The target is a bacterial DUF4242 domain-containing protein.

Target sequence: MNTTHLLLASLLGVITSASALANSSPAPTAGHNLYVIERNIPAAGKLTPEQLRDISRTSCGVLKDLGPEIQWVQSYVTGDKIYCIYMAPNEEMIREHAKRGGFPADSVSKVANVISPKTAE

Starting binder sequence: DVKEEADAALRRFLRRMRRASSPDERRRVRQEYEREMQRILDEAESNGDFGDDDERDQVILAAFIAYYIII

Structure prediction before any mutation:
């Protein structure tokens, strides 16, 4: 069956493209869980594209040095908060990496389930 | 001005964090940045000089982002 038929039947075309972009899909790899870290950063929504790029490059560099035990999936930046999605074996690994990287991990939530319009099928 | 000073401090901090190769070095870089930002904030408060809302927001952003550079 062609991919067009499957994609149109279940989701919007944009969602299909997002699925292709989500090769780092939030669905956990075997032996790993998804975690959400909520960060309260006043005026986070005013970060410019250049600032976001620099922060992202820095984050990638630090995470590379910390090792592969946790993986940054993506982050959602809102007006005053950033929600960061990580894949890790357990919460302790996230907190250990936070300690080694010198950043707080105070608001860590394990993801119990991921749902989407596809879940309704 | 305060906005330019905070932005420059943030750019230096991010660059130094990218170049750091150990947890101890990252801790030192963060501590130095925190002191620098505290000085900037103290100076702005002492002068009563949180210019417009955009300037204030940029300084606040710079101060907070150091705790959460891993996004």
């Amino acid at each position: 069956m062609n991919t067009t038929h499957l994609l149109l039947a279940s989701l919007l075309g944009v969602i299909t493209s997002a699925s292709a972009l989500a090769n780092s899909s939030p669905a956990p790899t075997a032996g790993h869980n998804l975690y959400v870290i909520e960060r309260n950063i006043p005026a986070a929504g005013k970060l410019t594209p250049e600032q976001l790029r620099d922060i992202s490059r820095t984050s990638c560099g630090v995470l590379k040095d910390l090792g592969p035990e946790i993986q940054w999936v993506q982050s959602y930046v809102t007006g005053d908060k950033i929600y960061c999605i990580y894949m890790a074996p357990n919460e302790e690994m996230i907190r250990e990496h936070a300690k080694r990287g010198g950043f707080p991990a105070d608001s860590v939530s394990k993801v119990a389930n991921v749902i989407s319009p596809k879940t309704a099928e | 001005d305060v906005k330019e000073e905070a932005d420059a401090a943030l750019r230096r901090f991010l660059r130094r964090m990218r170049r750091a190769s150990s947890p101890d070095e990252r801790r030192r870089v963060r501590q130095e940045y925190e002191r620098e930002m505290q000085r900037i904030l103290d100076e702005a408060e002492s002068n009563g000089d949180f210019g417009d809302d955009d300037e204030r927001d940029q300084v606040i952003l710079a101060a907070f982002i150091a705790y959460y550079i891993i996004i």

All structures and binding outcomes described here were computed, and none was measured.

## Round 1

In the binder's third helix, leucine 61 was mutated to alanine and phenylalanine 64 to tyrosine. They had rested on the target's Leu47 and Pro42, respectively. Predicted binding was improved, and this design became the parent. Ala61 touched the target's Ala43 as well as Leu47, and Tyr64 stayed on Pro42. The smaller side chain may have let the helix settle closer, though neither mutation was tested alone.

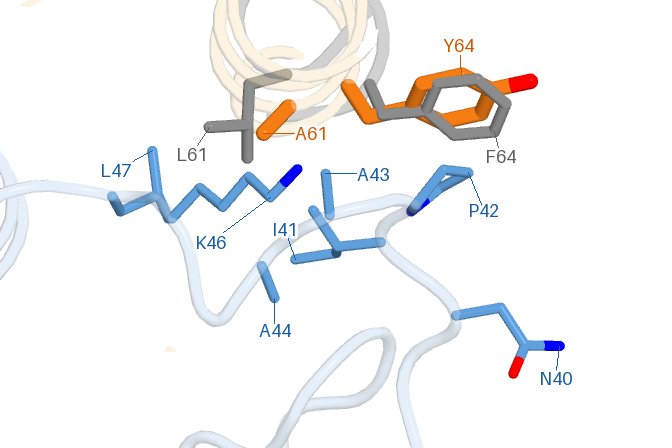
Leucine 61 to alanine and phenylalanine 64 to tyrosine near the target's Pro42, Ala43 and Leu47, with old side chains gray, new ones orange and target residues blue. Here and below, any dashes link polar atoms that lie close in one sampled model; only those that persist from model to model count as bonds in the text.

## Round 2

The binder mutations were arginine 30 to tyrosine, tyrosine 67 to glutamate and isoleucine 69 to alanine. On the target, Arg30 had hydrogen-bonded to the Gly101 backbone, Tyr67 had grazed Phe103 and Pro104, and Ile69 had lain against Thr58 and Phe103. The set was predicted to be deleterious and was dropped. Tyr30 found no stable partner, and Ala69 kept only a backbone hydrogen bond, so lost packing probably contributed.

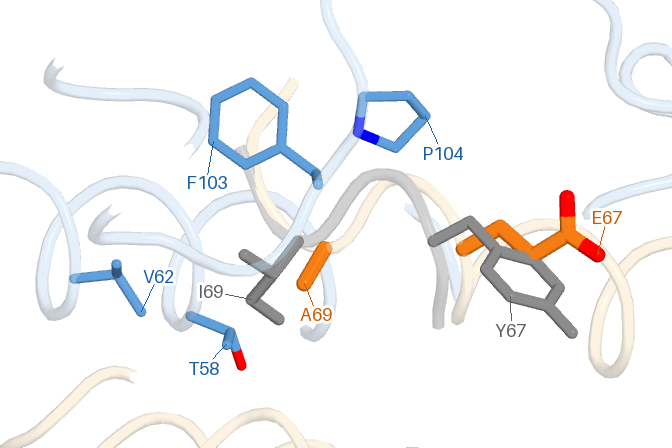
Isoleucine 69 to alanine and tyrosine 67 to glutamate, with the target's Thr58, Phe103 and Pro104.

## Round 3

This round changed the binder's alanine 61 to leucine, isoleucine 65 to threonine, tyrosine 68 to tryptophan and isoleucine 71 to leucine. Ala61 had touched the target's Ala43 and Leu47; Ile65, Leu47 and Ile55; and Tyr68, Arg39, Ile41 and Pro104. The C-terminal Ile71 had met the target's Ile55 and made backbone hydrogen bonds to Ser59, Trp72 and Tyr86.

Predicted binding was reduced, and the parent stayed. Leu61 kept the same partners, but Thr65 lost the target's Leu47, Trp68 moved onto Leu47, Ile55 and Ile82, and Leu71 lost the hydrogen bonds. The larger ring may have displaced the tail.

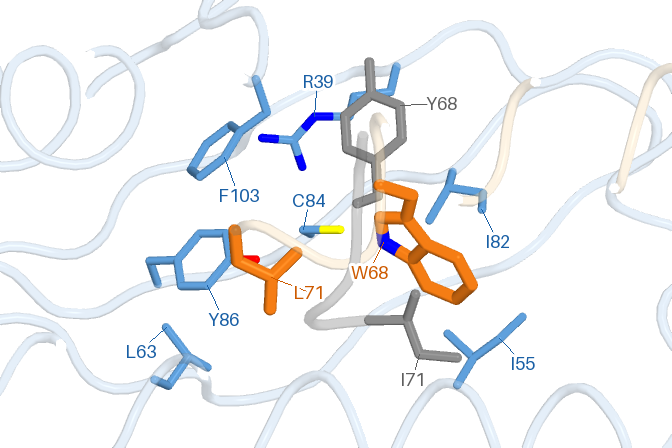
Isoleucine 71 to leucine and tyrosine 68 to tryptophan near the target's Arg39, Ile55 and Tyr86, with the old binder laid onto the new pose.

## Round 4

The binder took arginine 11 to glutamine, tyrosine 64 to aspartate, isoleucine 65 to leucine and tyrosine 68 to histidine. Arg11 had only brushed the target's Asp54, while the others covered its Pro42, Leu47, Ile55 and neighbors. The combination was predicted to impair binding and was discarded. Gln11 hydrogen-bonded to Asp54 and Leu65 added the target's Ile41, but Asp64 scarcely reached Pro42 and His68 lost Pro104. A short, charged side chain is probably a poor cover for proline.

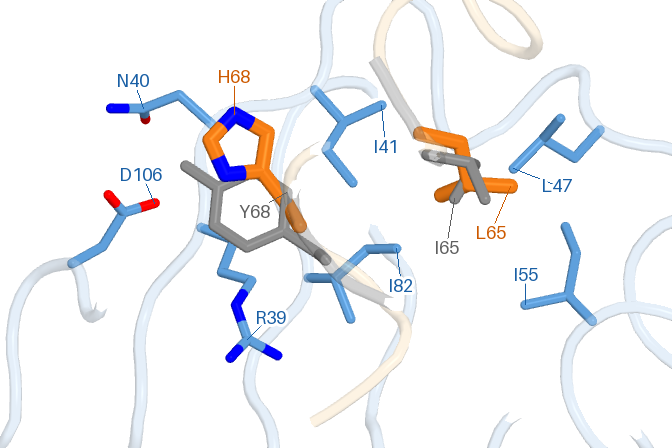
Tyrosine 68 to histidine and isoleucine 65 to leucine, with the target's Arg39, Ile41, Leu47 and Ile55.

## Round 5

Here the binder mutations were arginine 11 to threonine, tyrosine 67 to glycine, isoleucine 69 to leucine and isoleucine 71 to valine. The first two sites had been marginal, while the isoleucines had touched the target's Thr58, Phe103 and Ile55. Predicted binding was essentially unchanged, so the parent was kept. Leu69 lay on the target's Ile55 and Thr58, and Val71 on Tyr86 and Phe103, keeping its backbone bond to Tyr86. Similar hydrophobic residues apparently sufficed, and the Arg11 and Tyr67 side chains seemed dispensable.

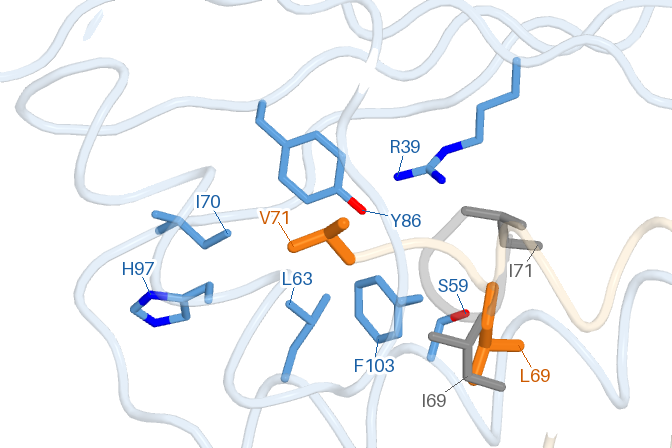
Isoleucine 71 to valine and isoleucine 69 to leucine near the target's Ser59, Tyr86 and Phe103, with the old binder laid onto the new pose.

## Round 6

The binder's leucine 14 to phenylalanine came with arginine 18 to lysine and alanine 61 to arginine. On the target, Leu14 had sat against Asp54, Ile55 and Thr58, Arg18 had hydrogen-bonded to Thr58, and Ala61 had touched Ala43 and Leu47. Predicted binding was sharply reduced, and none was kept. Phe14 and Lys18 both lost Thr58. Arg61 bonded to the Ala43 backbone but brought positive charge beside the target's Lys46, which may explain why that lysine's salt bridge to the binder's Asp57 disappeared.

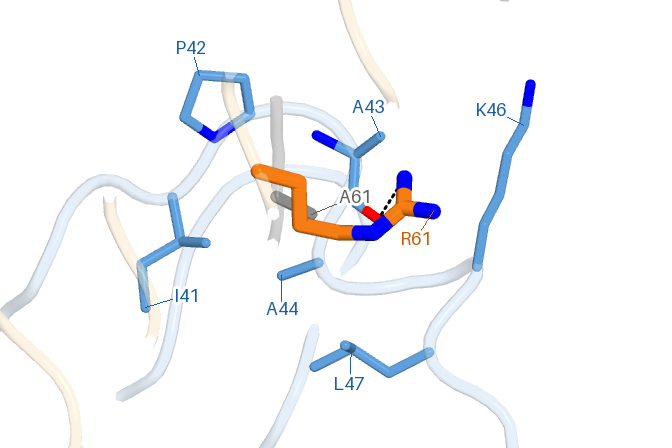
Alanine 61 to arginine, with the target's Ala43, Lys46 and Leu47.

## Round 7

The binder mutations were arginine 11 to lysine, alanine 62 to isoleucine and isoleucine 70 to glutamate. Arg11 and Ala62 had skimmed the target's Asp54 and Leu47, while Ile70 had touched its Val62 and Leu63 and made a backbone bond to Arg39. Together they were predicted to be beneficial, giving a new parent. Glu70 formed a salt bridge with Arg39, Ile62 reached the target's Gln51, and Lys11 remained peripheral. Charge pairing and a better-filled gap are both plausible reasons.

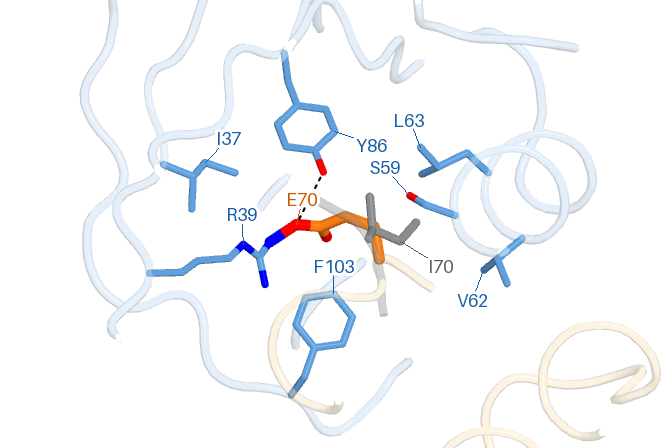
Isoleucine 70 to glutamate, with the target's Arg39, Val62, Leu63 and Phe103.

## Round 8

Next came the binder's leucine 14 to tryptophan, proline 23 to aspartate, aspartate 57 to glutamine and isoleucine 71 to asparagine. In this parent, Leu14 lay on the target's Asp54, Ile55 and Thr58, Pro23 on Arg100, Asp57 on Ala43, and Ile71 on Phe103. The set was predicted to impair binding and was not retained. The binder shifted, Trp14 bonded to the target's Gly101 backbone, and Asp23 paired with its Lys99. However, Asn71 held no steady contact and Arg18 lost its bond to the target's Thr58, losses that probably outweighed the gains.

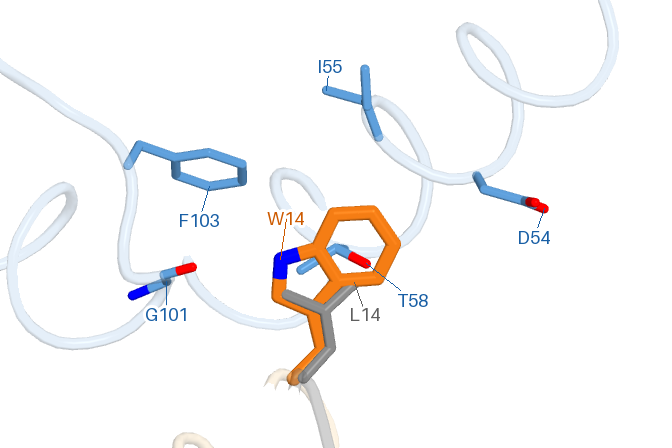
Leucine 14 to tryptophan near the target's Ile55, Thr58 and Gly101, with the old binder laid onto the new pose.

## Round 9

The binder received proline 23 to glycine, arginine 30 to methionine, isoleucine 40 to leucine and isoleucine 69 to proline. Pro23 had touched the target's Arg100; Arg30, Gly101 and Phe103; and Ile69, Ile55 and Thr58. Ile40 had no lasting target contact.

Predicted binding was greatly improved, and all four entered the parent. In a shifted pose, Met30 and Pro69 both lay against the target's Phe103. The binder's Arg26 took over the hydrogen bond to the Gly101 backbone, and Lys11 paired with the target's Glu50. Nonpolar packing around Phe103 and a stiffer tail may have helped, but no single mutation can be credited.

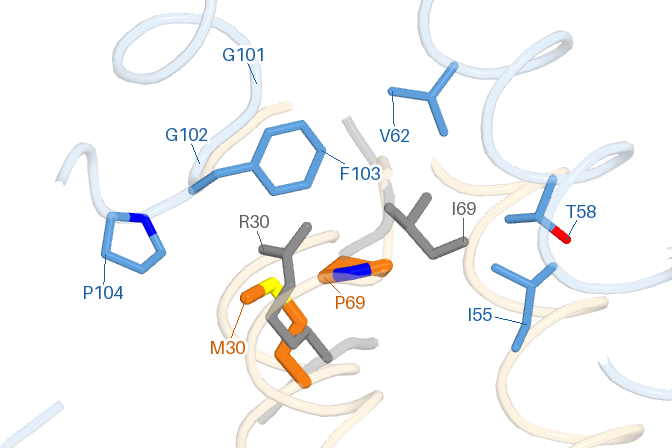
Isoleucine 69 to proline and arginine 30 to methionine, with the target's Thr58, Gly101 and Phe103.

## Round 10

The binder's third helix took alanine 61 to leucine, tyrosine 64 to asparagine, isoleucine 65 to tyrosine and tyrosine 67 to valine. Ala61, Tyr64 and Ile65 had covered the target's Leu11, Ile41, Pro42, Ala43, Leu47 and Ile55, with Tyr67 at the fringe. The mutations were predicted to be strongly deleterious and were rejected. The complex could not be modelled reliably, so contacts offer no explanation. Added bulk at 61 and 65 and the missing ring at 64 are possible causes.

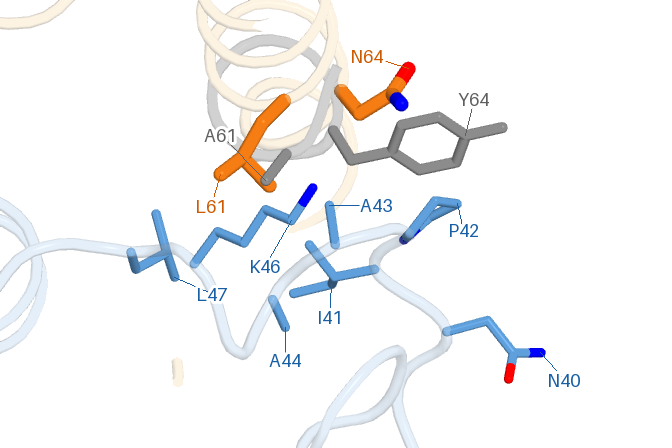
Alanine 61 to leucine and tyrosine 64 to asparagine, with the target's Ile41, Pro42, Ala43 and Leu47.

## Round 11

The binder's arginine 27 to tyrosine was paired with isoleucine 71 to alanine. Arg27 had touched the target's Gly102. Ile71 had nestled among its Ile55, Trp72, Ile82 and Cys84, with backbone bonds to Arg39, Ser59 and Tyr86. Predicted binding was much reduced, leaving the parent in place. The pose moved, Tyr27 made only glancing contact, and Ala71 held none steadily. Alanine is probably too small to anchor the tail in that hydrophobic pocket.

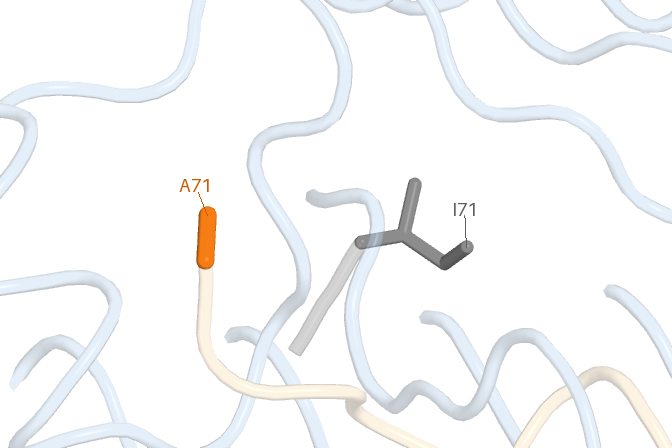
Isoleucine 71 to alanine, with the old binder laid onto the new pose and no target residue near enough to draw.

## Round 12

The binder mutations were leucine 14 to tyrosine, glutamate 34 to tyrosine and glutamine 38 to tyrosine. Leu14 had occupied its usual site around the target's Thr58, while the others had grazed its Leu8. They were predicted to impair binding severely and were dropped. Tyr34 and Tyr38 found no partners. Tyr14 reached the target's Phe103, but the pose shifted and the binder's Leu10 and Arg18 lost their partners, Gln51 and Thr58. The ring may have pushed the first helix out of position.

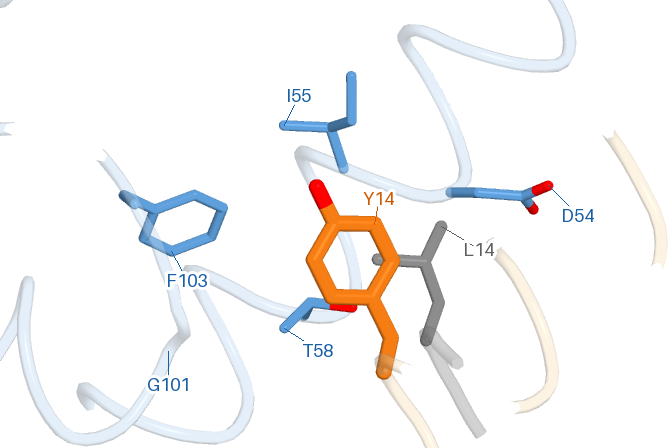
Leucine 14 to tyrosine, with the target's Asp54, Ile55, Thr58 and Phe103.

## Round 13

This round changed the binder's arginine 56 to lysine, aspartate 57 to histidine and proline 69 to tyrosine. Arg56 had no stable target contact, Asp57 had paired with the target's Lys46, and Pro69 had touched its Phe103. Predicted binding was heavily reduced, and the parent stood. His57 lost the salt bridge. In the altered pose, Tyr69 lay along the target's Thr58, Ser59 and Val62, and the binder's Arg26 left Gly101 and Phe103. Lost charge and extra bulk could each have contributed.

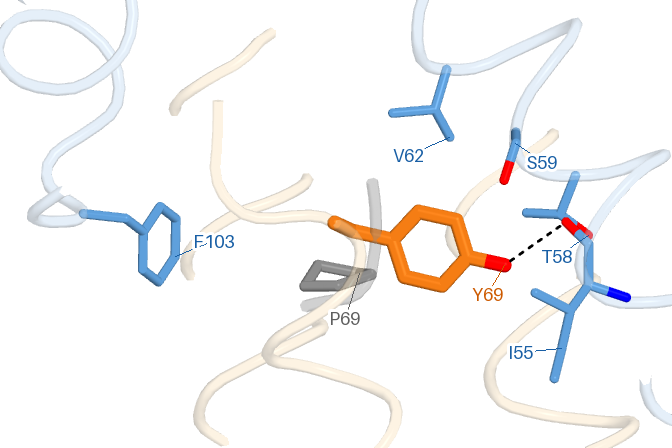
Proline 69 to tyrosine, with the target's Thr58, Ser59, Val62 and Phe103.

## Round 14

The binder took leucine 14 to tryptophan, arginine 18 to valine, glycine 23 to alanine and arginine 26 to glutamate. Leu14 and Arg18 had shared the target's Thr58, Gly23 had skirted its Arg100 to Gly102, and Arg26 had held Gly101 and Phe103. The set was predicted to be highly deleterious and was discarded. The binder shifted, and of the new residues only Trp14 kept a contact, with Thr58. Neither valine nor glutamate can donate arginine's side-chain hydrogen bonds, which likely mattered.

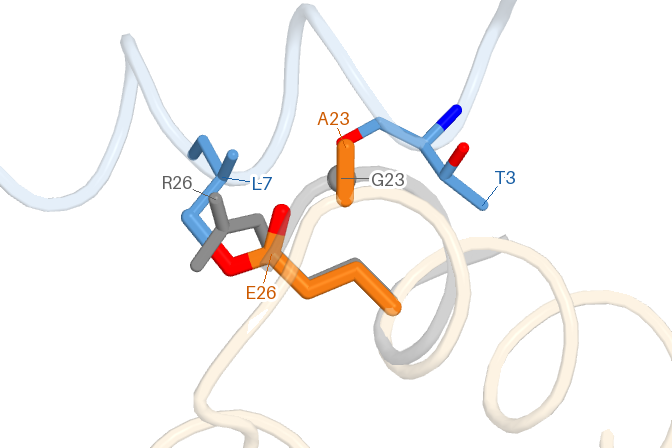
Arginine 26 to glutamate and glycine 23 to alanine near the target's Thr3 and Leu7, with the old binder laid onto the new pose.

## Round 15

In the binder's first helix, leucine 10 was mutated to asparagine and lysine 11 to arginine. Leu10 had leaned on the target's Gln51, and Lys11 had paired with its Glu50. Predicted binding was greatly reduced, so neither was carried forward. Both positions lost steady contact, and the binder's Asp7 lost its hydrogen bond to Gln51. Because position 11 had tolerated threonine in an earlier parent, losing the leucine is the likelier cause, though this was not isolated.

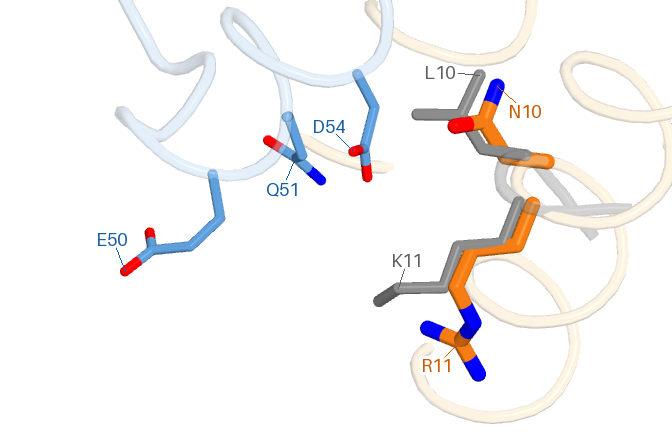
Lysine 11 to arginine and leucine 10 to asparagine, with the target's Glu50, Gln51 and Asp54.

## Round 16

The binder mutations were leucine 14 to asparagine, isoleucine 60 to glutamine and alanine 63 to valine. Leu14 had covered the target's Asp54, Ile55 and Thr58, Ile60 had brushed its Pro42, and Ala63 had no steady partner. These were predicted to impair binding markedly and were not kept. Gln60 met Pro42 and Val63 stayed out of contact. Asn14 hydrogen-bonded to Asp54 and Thr58 but lost Ile55, suggesting that polar bonds could not replace leucine's hydrophobic fit.

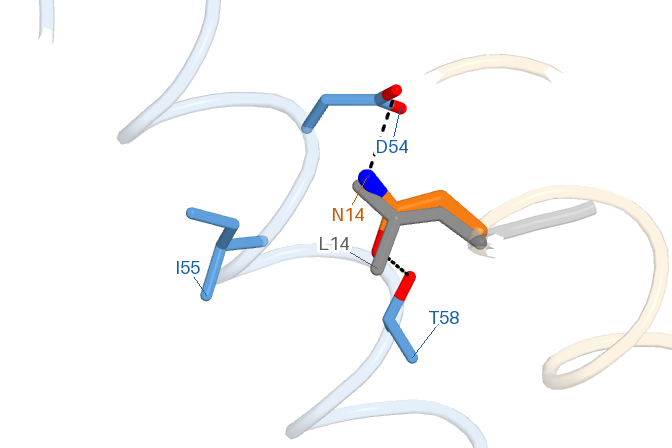
Leucine 14 to asparagine, with the target's Asp54, Ile55 and Thr58.

## What the predictions favor

The best design came from round 9 and also carried the mutations of rounds 1 and 7. Its predicted binding was greatly improved over the start, with a confidently modelled interface.

Final binder sequence: DVKEEADAALKRFLRRMRRASSGDERRRVMQEYEREMQRLLDEAESNGDFGDDDERDQVIAIAYIAYYPEI

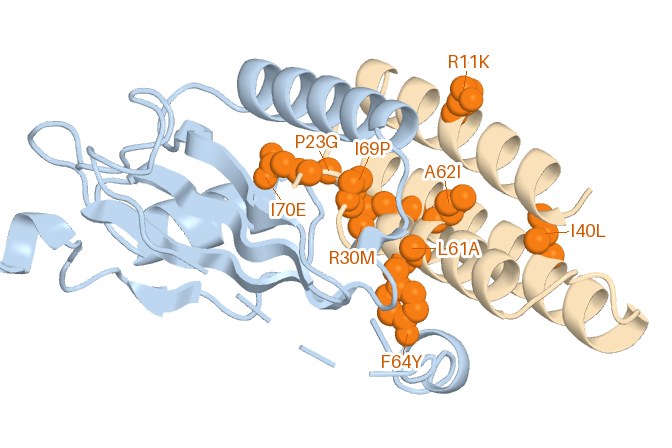
The whole final complex, with the target pale blue, the binder pale orange and side chains that differ from the start as orange spheres.

Although mutations were always tested in groups, the predictions favor a consistent pattern. The binder's tail needs a branched hydrophobic residue at 71, whose isoleucine filled the target's Ile55, Trp72, Ile82 and Cys84 pocket while its backbone bonded to Arg39, Ser59 and Tyr86. Valine was tolerated in an earlier parent. Beside it, Tyr68 covered the target's Arg39 to Ile41, and Glu70 ended with a backbone bond to Arg39 and a hydrogen bond to His97 in place of its earlier salt bridge.

On the first helix, the predictions favor leucines at 10 and 14 against the target's Gln51 and Ile55, with Lys11 facing Glu50 and Arg18 bonding to Thr58. The target's Phe103 suits nonpolar partners such as Met30 and Pro69, with Arg26 bonding to the nearby Gly101 backbone. The third helix fared best with a small residue at 61, an aromatic at 64 over the target's Pro42, isoleucines at 62 and 65, and aspartates at 54 and 57 beside the target's Lys46.

The predictions argue against aromatic or polar residues at 14, bulk or positive charge at 61, short polar residues at 64, tyrosine at 69, and alanine or asparagine at 71. New hydrogen bonds often failed to make up for lost packing.